Mutational analysis of a minibinder against an LprI-like domain protein

The target, a lysozyme inhibitor LprI-like N-terminal domain-containing protein from Xanthomonadaceae, had the sequence: MSRSLPLAARVTAALLAMAGCTHAQDARDAAPPGSAVHTQYVVNDEWAAAQTALAEAHERLLATLDGNADRPSRLARAVRWQQERWFAYREADCTLIGMLSGAGGDWPAVHGMTCQLEHARQRIDALDASSSCLSALPPGGPMFKRRACLGGLVDEDDQGH

The starting design, a 63-residue minibinder, had the sequence: MEEFFDKLFEAYVESKEAKDEELFKKKAEEILKEFPAKNESEYLLQIQGASWLGMQLKISLGN

A model of the two together, with the target as the first chain:
């Protein structure tokens, strides 16, 4: 099935090149459109950007909790520990989703990477909501309001529900 | 961090075509040295990215 696509895909690419500026394709553009490998390259670009944004969002929250303290607070340590467990959960969930897709070849990995990306986007939103909530609090306000800002990190919806 | 994940994915594709999990481990270790993490958040994501692609490689090879 996928082997019958390479010729049609290359004809399509040649037509597009004739319509505009043409340069040698890199290795990712050599993969036939519609193939699992080509789709993995496309999803990997988004995944890499989301992973970068995820690291930035997580670091922003930790900095918001502790500023420049030499030692993280107990709360910041708990947030970091939860993030480690969240990564393990995401890997397990997305591996299972790929395996249960019923797809052949490399398509389970495509579904798994898509699952990874969706989890990352939801987690980024939750981390940023917590940081924004904390940043909006008046200086010197009560601790229970600071703790409430983290509620979205423990909501089951943050774990892909 | 985007360049790190791009190189890691290329290492995964190369190792999958070679059917060689040890090749991926070696390449991932080299890439981790080439792109040292700026903070703990980045380090955690680099390690988890390598873990994810290593698991997908293992599954792809029927292990």
């Amino acid at each position: 099935m996928s082997r019958s696509l390479p010729l049609a895909a290359r004809v399509t690419a040649a037509l597009l090149a004739m319509a505009g500026c043409t340069h040698a394709q890199d290795a990712r553009d050599a993969a036939p459109p519609g193939s699992a490998v080509h789709t993995q390259y496309v999803v990997n670009d988004e995944w890499a950007a989301a992973q970068t944004a995820l690291a930035e969002a997580h670091e922003r929250l930790l900095a918001t909790l502790d500023g420049n303290a030499d030692r993280p607070s107990r709360l910041a340590r708990a947030v970091r520990w939860q993030q480690e467990r969240w990564f393990a959960y995401r890997e397990a969930d997305c591996t299972l989703i790929g395996m249960l897709s019923g797809a052949g070849g490399d398509w389970p990995a495509v579904h798994g990477m898509t699952c990874q990306l969706e989890h990352a986007r939801q987690r980024i939103d939750a981390l940023d909501a917590s940081s924004s909530c904390l940043s909006a609090l008046p200086p010197g306000g009560p601790m229970f309001k600071r703790r409430a800002c983290l509620g979205g990190l423990v909501d089951e919806d943050d774990q892909g529900h | 961090m985007e360049e790190f994940f791009d190189k890691l994915f290329e290492a995964y594709v190369e190792s999958k075509e070679a059917k060689d999990e040890e090749l991926f481990k070696k390449k991932a270790e080299e890439i981790l040295k080439e792109f040292p993490a700026k903070n703990e958040s980045e380090y955690l994501l680099q390690i988890q990215g390598a873990s994810w692609l290593g698991m997908q490689l293992k599954i792809s090879l029927g292990n």

The site lay on the target's helices and mixed aromatic residues, such as Tyr41, Trp47 and Phe87, with charged ones, such as Asp45, Arg80, Glu91 and Asp106. Helix 1 of the binder ran along the target from Gln40 to Thr52, while helix 3 crossed a surface extending from Ala55 and Glu59 to Met113 and Gln116. All structures and outcomes below came from a prediction model, not from measurement, and real binding may differ. Each mutant was made from, and compared with, the best design up to that point, termed the working design.

1. Binding by the Trp52Phe mutant was predicted to surpass that of the starting design. In helix 3, the tryptophan had spread across the target's Trp47, Glu91, Cys94, Thr95, Gly112, Met113 and Gln116. Phenylalanine kept only the packing on Gly112, Met113 and Gln116, while binder Ile59 gained contact with target Met99. The smaller, wholly nonpolar ring may have let the helix settle more comfortably. This mutant became the working design.

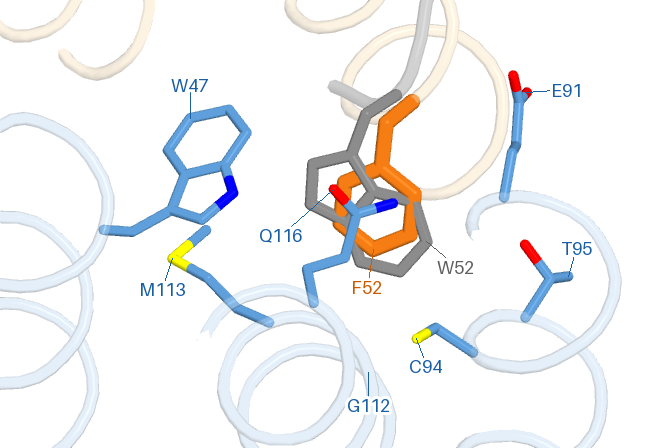
Trp52Phe near target Trp47, Glu91, Gly112, Met113 and Gln116, with the old side chain in gray, the new one in orange and target residues in blue. The close-ups each come from a single predicted structure, whose polar contacts are dashed; the text follows the consensus of the predictions, so the two can differ.

2. The affinity of the Gln48Asn/Ser60Ala mutant was estimated to be close to that of the working design, which was retained. Both positions lay in helix 3. Asparagine preserved the glutamine's packing on target Phe87 and added hydrogen bonds to that residue's backbone and to Arg90. Position 60 made no lasting contact in either form. Binder Asp6 also gained a hydrogen bond to target Asn44, and binder Phe52 reached target Glu91, but these additions brought no evident benefit.

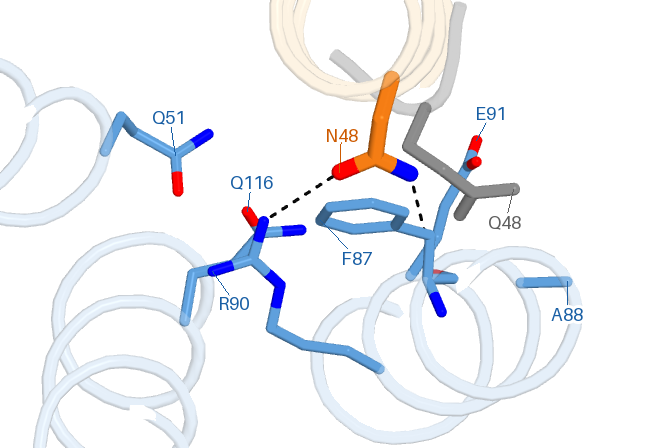
Gln48Asn with target Gln51, Phe87, Arg90, Glu91 and Gln116.

3. The computed effect of Gln48Met was a reduction in binding, and the mutation was discarded. Methionine rested on target Phe87 just as glutamine had, so the contacts did not explain the loss. A side chain unable to donate hydrogen bonds may have been poorly suited to a spot so near the target's Arg90 and Glu91.

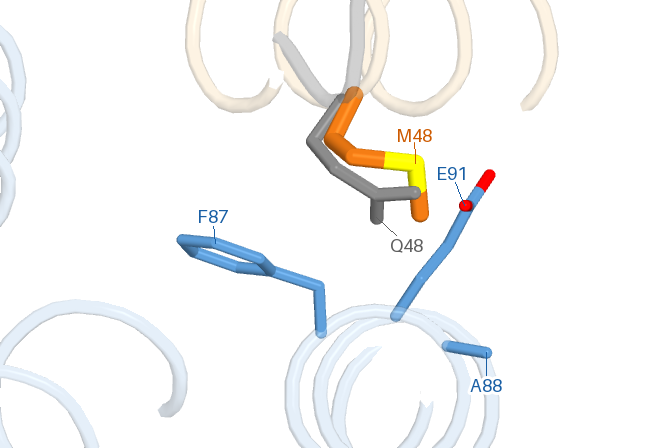
Gln48Met with target Phe87, Ala88 and Glu91.

4. Modelled binding by the Phe52Arg mutant fell far behind that of the working design. Arginine formed a salt bridge with target Glu91 and a hydrogen bond to Thr95, but gave up the ring's packing on Met113. Binder Phe9 also lost Met113, binder Leu53 left target Trp47, and binder Ser51 lost its hydrogen bond to Glu91. The charge pair apparently could not repay the disruption of this nonpolar cluster, and phenylalanine stayed.

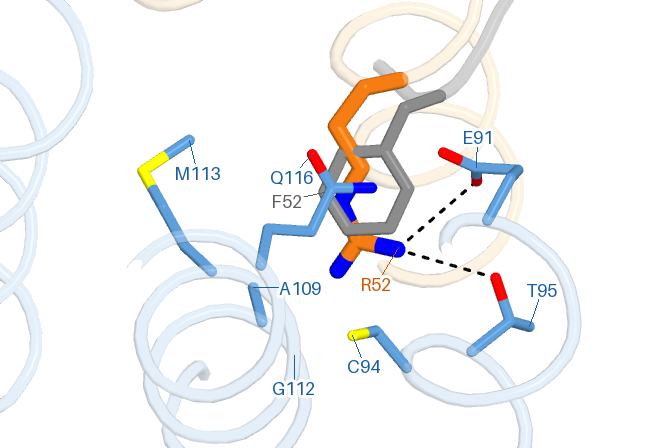
Phe52Arg with target Glu91, Thr95, Gly112, Met113 and Gln116.

5. Gln48Asn alone gave an estimated affinity similar to that of the working design and was not adopted. The shorter amide again lay against target Phe87 and hydrogen-bonded to its backbone and to Arg90. Either amide thus seemed acceptable here, and the Ser60Ala mutation in mutant 2 had evidently mattered little.

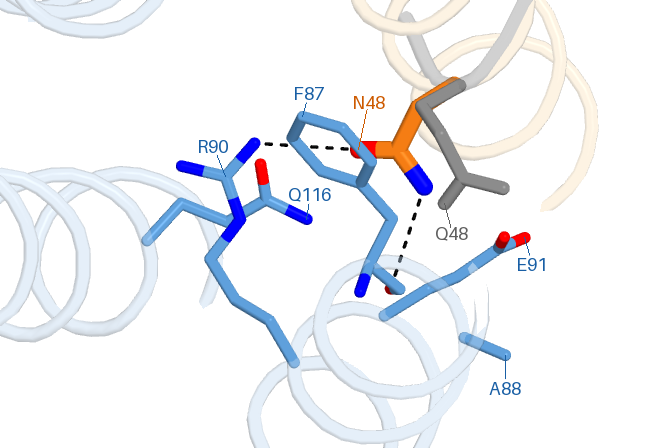
Gln48Asn with target Phe87, Ala88, Arg90, Glu91 and Gln116.

6. The predicted effect of Glu2Asp/Phe52His was a large reduction in binding, and the pair was rejected. At the start of helix 1, glutamate had rested on target Ala49, whereas aspartate only grazed that area. Histidine hydrogen-bonded to target Glu91 and Gln116 and still touched Met113, but lost Gly112. The binder's Phe9, Ser51 and Leu53 lost the same contacts as in mutant 4. This mutant alone could not apportion the loss between its mutations.

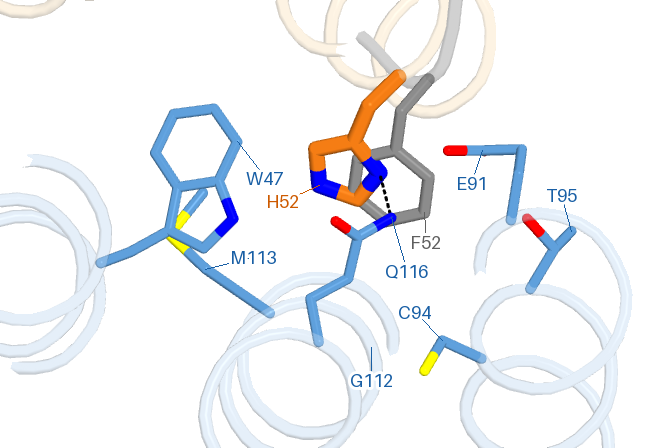
Phe52His with target Trp47, Glu91, Gly112, Met113 and Gln116.

7. Binding by the Phe9Leu/Ser51Gly mutant was expected to trail far behind that of the working design, so neither mutation was kept. In helix 1, leucine retained the phenylalanine's contacts with target Gln40, Tyr41 and Asn44 but did not reach Met113. In helix 3, glycine removed the serine's hydrogen bond to target Glu91 and may also have loosened the helix. Binder Met1 and Glu2 lost their packing on target Thr52 and Ala49, respectively. Either mutation could have been responsible.

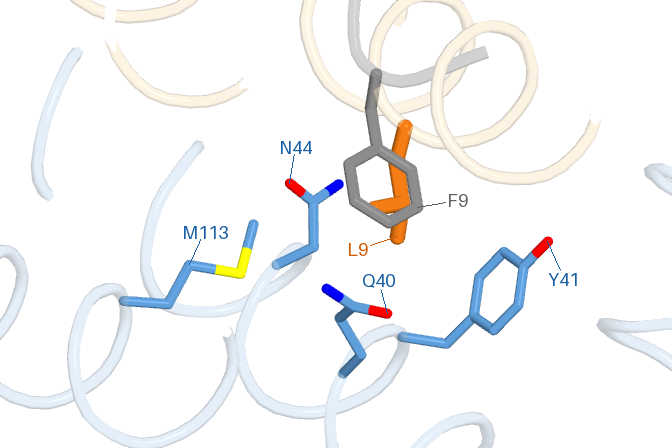
Phe9Leu with target Gln40, Tyr41, Asn44 and Met113.

8. The affinity of the Phe52Ser mutant was estimated to be much lower than that of the working design, and it was set aside. Serine hydrogen-bonded to target Gln116 but was probably too small to cover Gly112 and Met113 as the ring had. Binder Met55 gained contact with target Thr95, while binder Phe9 lost Met113 and binder Glu2 lost Ala49, suggesting that the disturbance extended to helix 1.

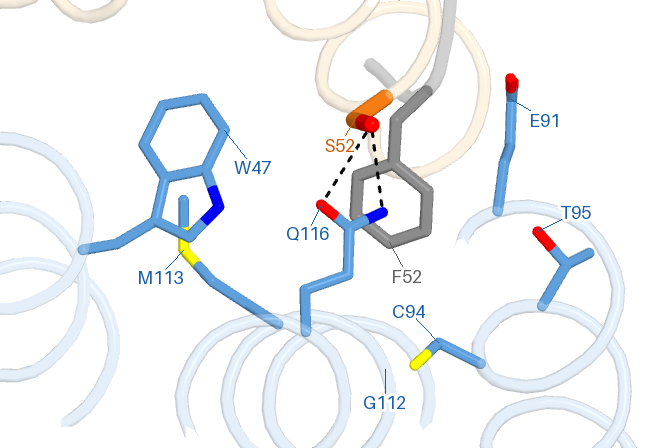
Phe52Ser with target Trp47, Glu91, Gly112, Met113 and Gln116.

9. Phe52His alone sharply reduced computed binding and was not retained. Histidine exchanged the packing on target Gly112 and Met113 for hydrogen bonds to Glu91 and Gln116. The binder's Ser51, Leu53 and Gln56 lost their respective contacts with target Glu91, Trp47 and Thr95. This mutation was therefore sufficient for a loss like that of mutant 6. Since histidine is near phenylalanine in size, the position appeared to require nonpolar character as well as a ring.

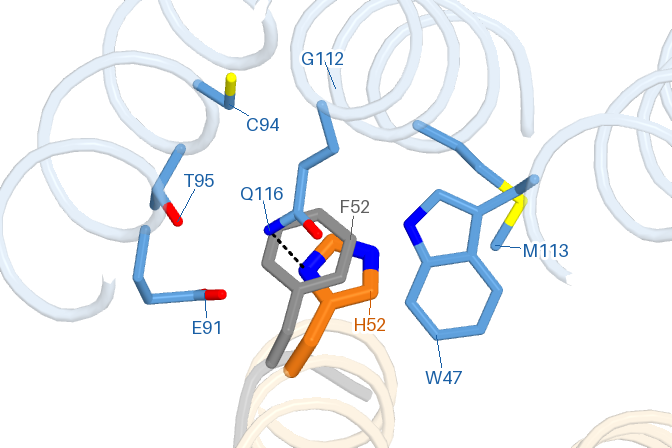
Phe52His with target Trp47, Glu91, Thr95, Gly112, Met113 and Gln116.

10. Predicted binding by the Glu2Asp mutant trailed that of the working design, which remained unchanged. Aspartate hydrogen-bonded to target Thr52 in place of the glutamate's packing on Ala49, and binder Met1 picked up target Gln51. With the charge conserved, the loss plausibly reflected the shorter side chain's poorer reach over the alanine.

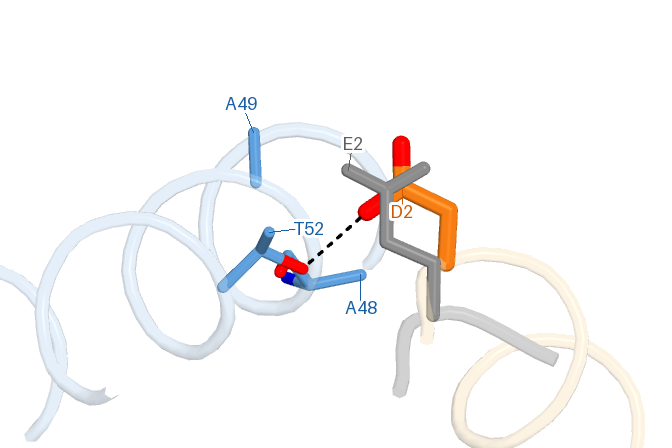
Glu2Asp with target Ala48, Ala49 and Thr52.

11. The Phe5Pro/Gln48Lys mutant had a far lower estimated affinity than the working design and was discarded. No reliable bound arrangement emerged, so its contacts could not be assessed. Proline removed a ring that had lain on the target's Trp47, Ala48 and Gln51, and could have distorted helix 1. Lysine introduced a positive charge at a position near target Arg90. Their separate effects were unresolved.

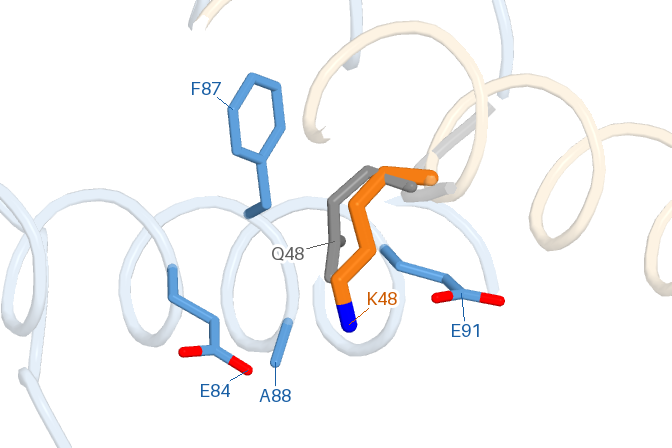
Gln48Lys with target Glu84, Phe87, Ala88 and Glu91.

12. The modelled effect of Asp6His was an improvement in binding. The aspartate, in helix 1, had placed its negative charge close to that of target Asp45. Histidine packed against Asp45 instead, probably relieving the repulsion while adding contact. This mutant became the working design.

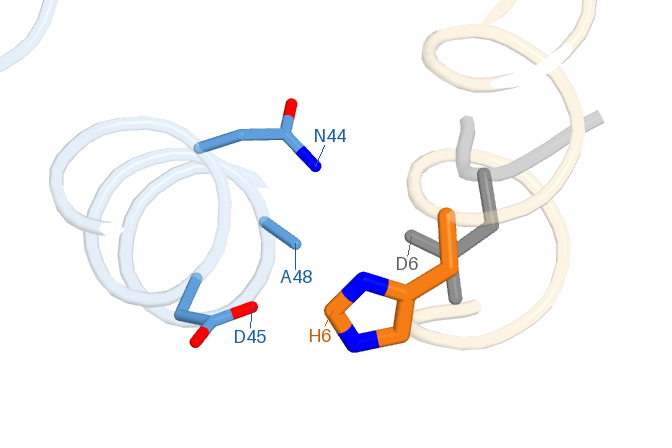
Asp6His with target Asn44, Asp45 and Ala48.

13. With His6 present, predicted binding by the Gln48Asn mutant resembled that of the working design. In this background, binder Gln48 hydrogen-bonded to the target's Gln51, Arg90 and Gln116 while lying on Phe87. Asparagine kept Arg90 and Phe87 but traded the bonds to the glutamines for one to the Phe87 backbone, and binder Val13 gained contact with target Tyr41. The exchange appeared even, and glutamine was retained.

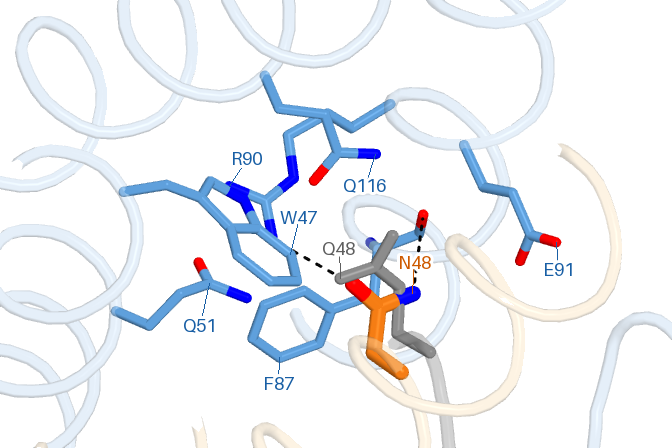
Gln48Asn with target Gln51, Phe87, Arg90 and Gln116.

14. The affinity of the Phe9Tyr/Gln48Gly mutant was estimated to be far below that of the working design, and it was dropped. Tyrosine maintained the ring's contacts with target Gln40, Tyr41 and Asn44, whereas glycine lost the glutamine's hydrogen bonds and its packing on target Phe87. Binder Phe52 gained target Cys94, but binder His6 left Asp45 and binder Lys16 lost its hydrogen bond to Gln40. Losing the amide was a plausible cause, although the tyrosine hydroxyl could not be excluded.

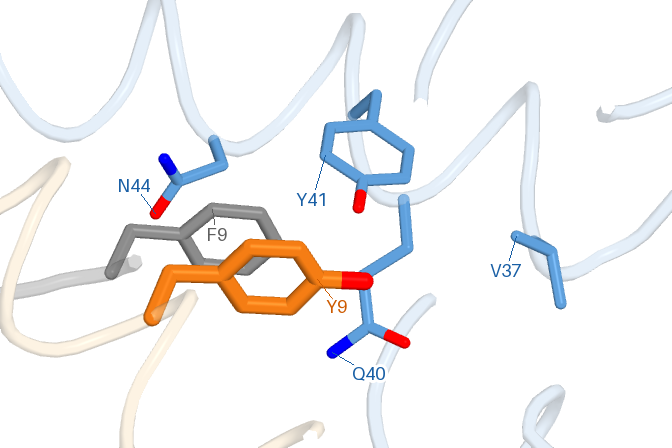
Phe9Tyr with target Val37, Gln40, Tyr41 and Asn44.

15. Glu42Asn/Gln56Ser, both in helix 3, reduced computed binding and was not carried forward. Position 42 only brushed target Ala55 in either form. Serine lost the glutamine's hydrogen bond to target Thr95 and merely skimmed Ala109. Binder Met1 gained target Gln51, and binder Ser60 bonded to target Asp106. The lost link to Thr95 was the more visible defect, but neither mutation was tested alone.

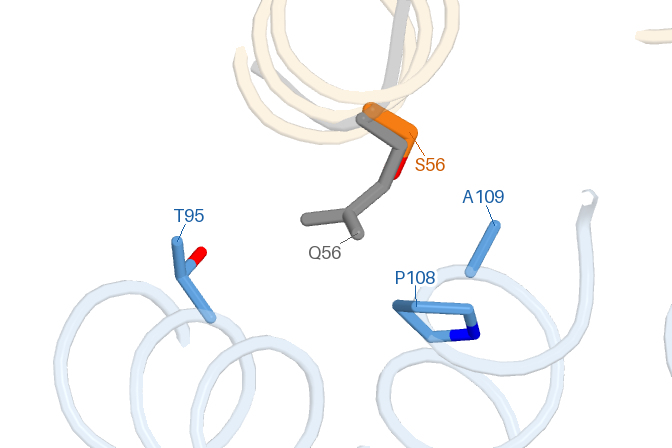
Gln56Ser with target Thr95, Pro108 and Ala109.

16. Binding by the Met55Glu mutant was expected to match that of the working design, and methionine stayed. Both side chains projected from helix 3 with only glancing contact to target Glu91 and Thr95. The position was presumably peripheral enough to tolerate a negative charge near Glu91.

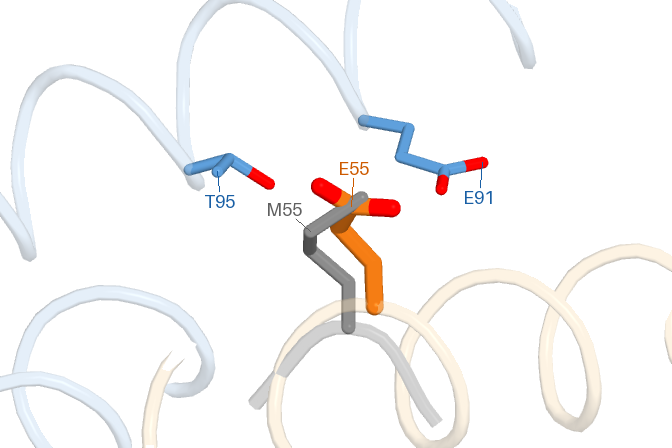
Met55Glu with target Glu91 and Thr95.

17. The Leu53Tyr mutant had a much lower estimated affinity than the working design and was rejected. Tyrosine, in helix 3, kept the leucine's packing on target Trp47, reached Met113 and hydrogen-bonded to Asn44. Binder Met1 and Ser41 also gained contacts, but binder His6 left target Asp45 and binder Lys16 lost its bond to target Gln40. The bulkier side chain may have crowded helix 1 out of position.

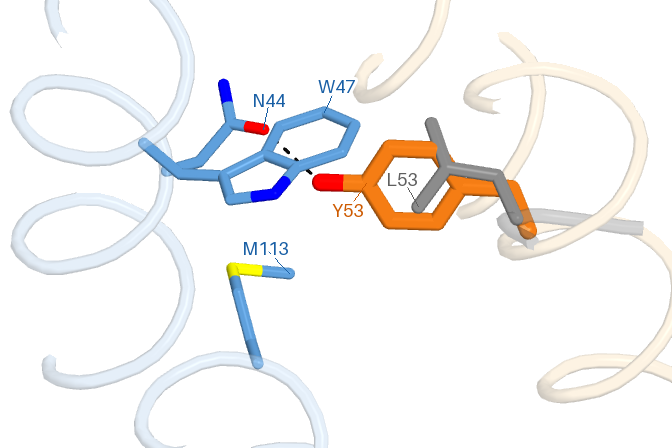
Leu53Tyr with target Asn44, Trp47 and Met113.

18. The predicted effect of Leu45Thr/Asn63Gln was an improvement in binding, and both mutations entered the working design. In helix 3, threonine retained the leucine's packing on target Gln51, Ala55 and Phe87 but no longer touched Leu54. Position 63, at the binder's C terminus, had no persistent contact before or after. A smaller side chain at 45 may have fitted more easily, but the contacts did not explain the gain, and neither mutation was isolated.

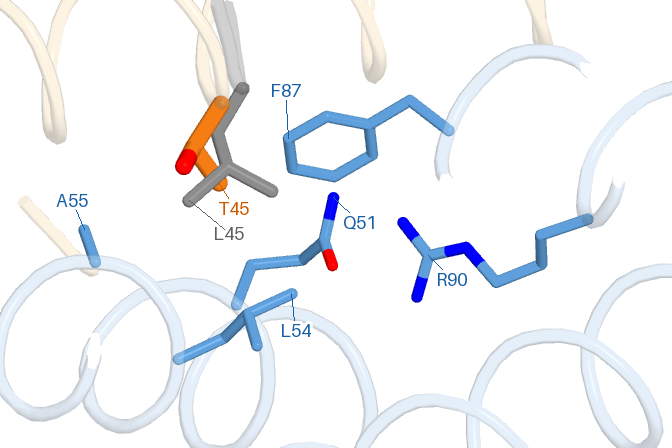
Leu45Thr with target Gln51, Leu54, Ala55, Phe87 and Arg90.

The best design overall was mutant 18, which carried Asp6His/Leu45Thr/Trp52Phe/Asn63Gln. Its interface was modelled with confidence, and it was predicted to bind far better than the starting design.

Its sequence was: MEEFFHKLFEAYVESKEAKDEELFKKKAEEILKEFPAKNESEYLTQIQGASFLGMQLKISLGQ

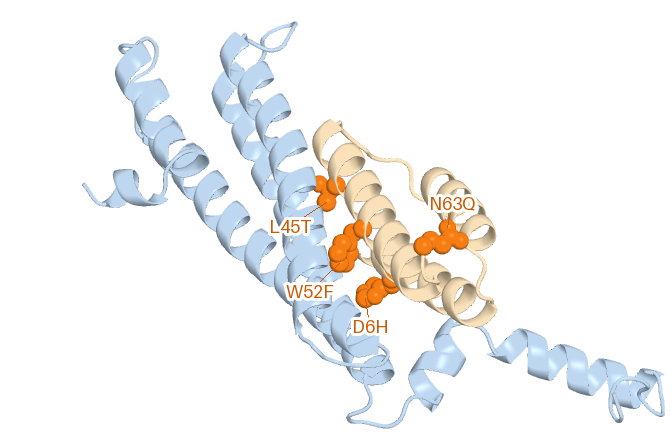
The final complex, with the target in pale blue, the binder in pale orange and side chains differing from the start as orange spheres.

For this target, the predictions favored a compact nonpolar core. Binder position 52 was best served by phenylalanine over the target's Gly112, Met113 and Gln116, with tryptophan less favorable and arginine, histidine and serine far less so. Beside it, leucine was preferred to tyrosine at binder position 53, against target Trp47. Binder Phe5 and Phe9 extended this packing along helix 1, although their importance was probed only in double mutants.

Around that core, the predictions favored histidine over an acid at binder position 6, opposite target Asp45, and glutamate over aspartate at position 2. Binder position 48 suited glutamine or asparagine, able to lie on target Phe87 and bond to Arg90, better than methionine. Threonine at 45 belonged to the best design without being tested alone. That design also retained polar links from binder Lys16, Glu40, Ser41, Ser51 and Gln56 to target Asp106, Arg80, Glu59, Glu91 and Thr95, respectively, while binder positions 55 and 60 appeared tolerant. The changes to avoid, on these predictions, were polar groups or excess bulk in the core, even where they formed new hydrogen bonds, and, less certainly, glycine or proline within the contacting helices.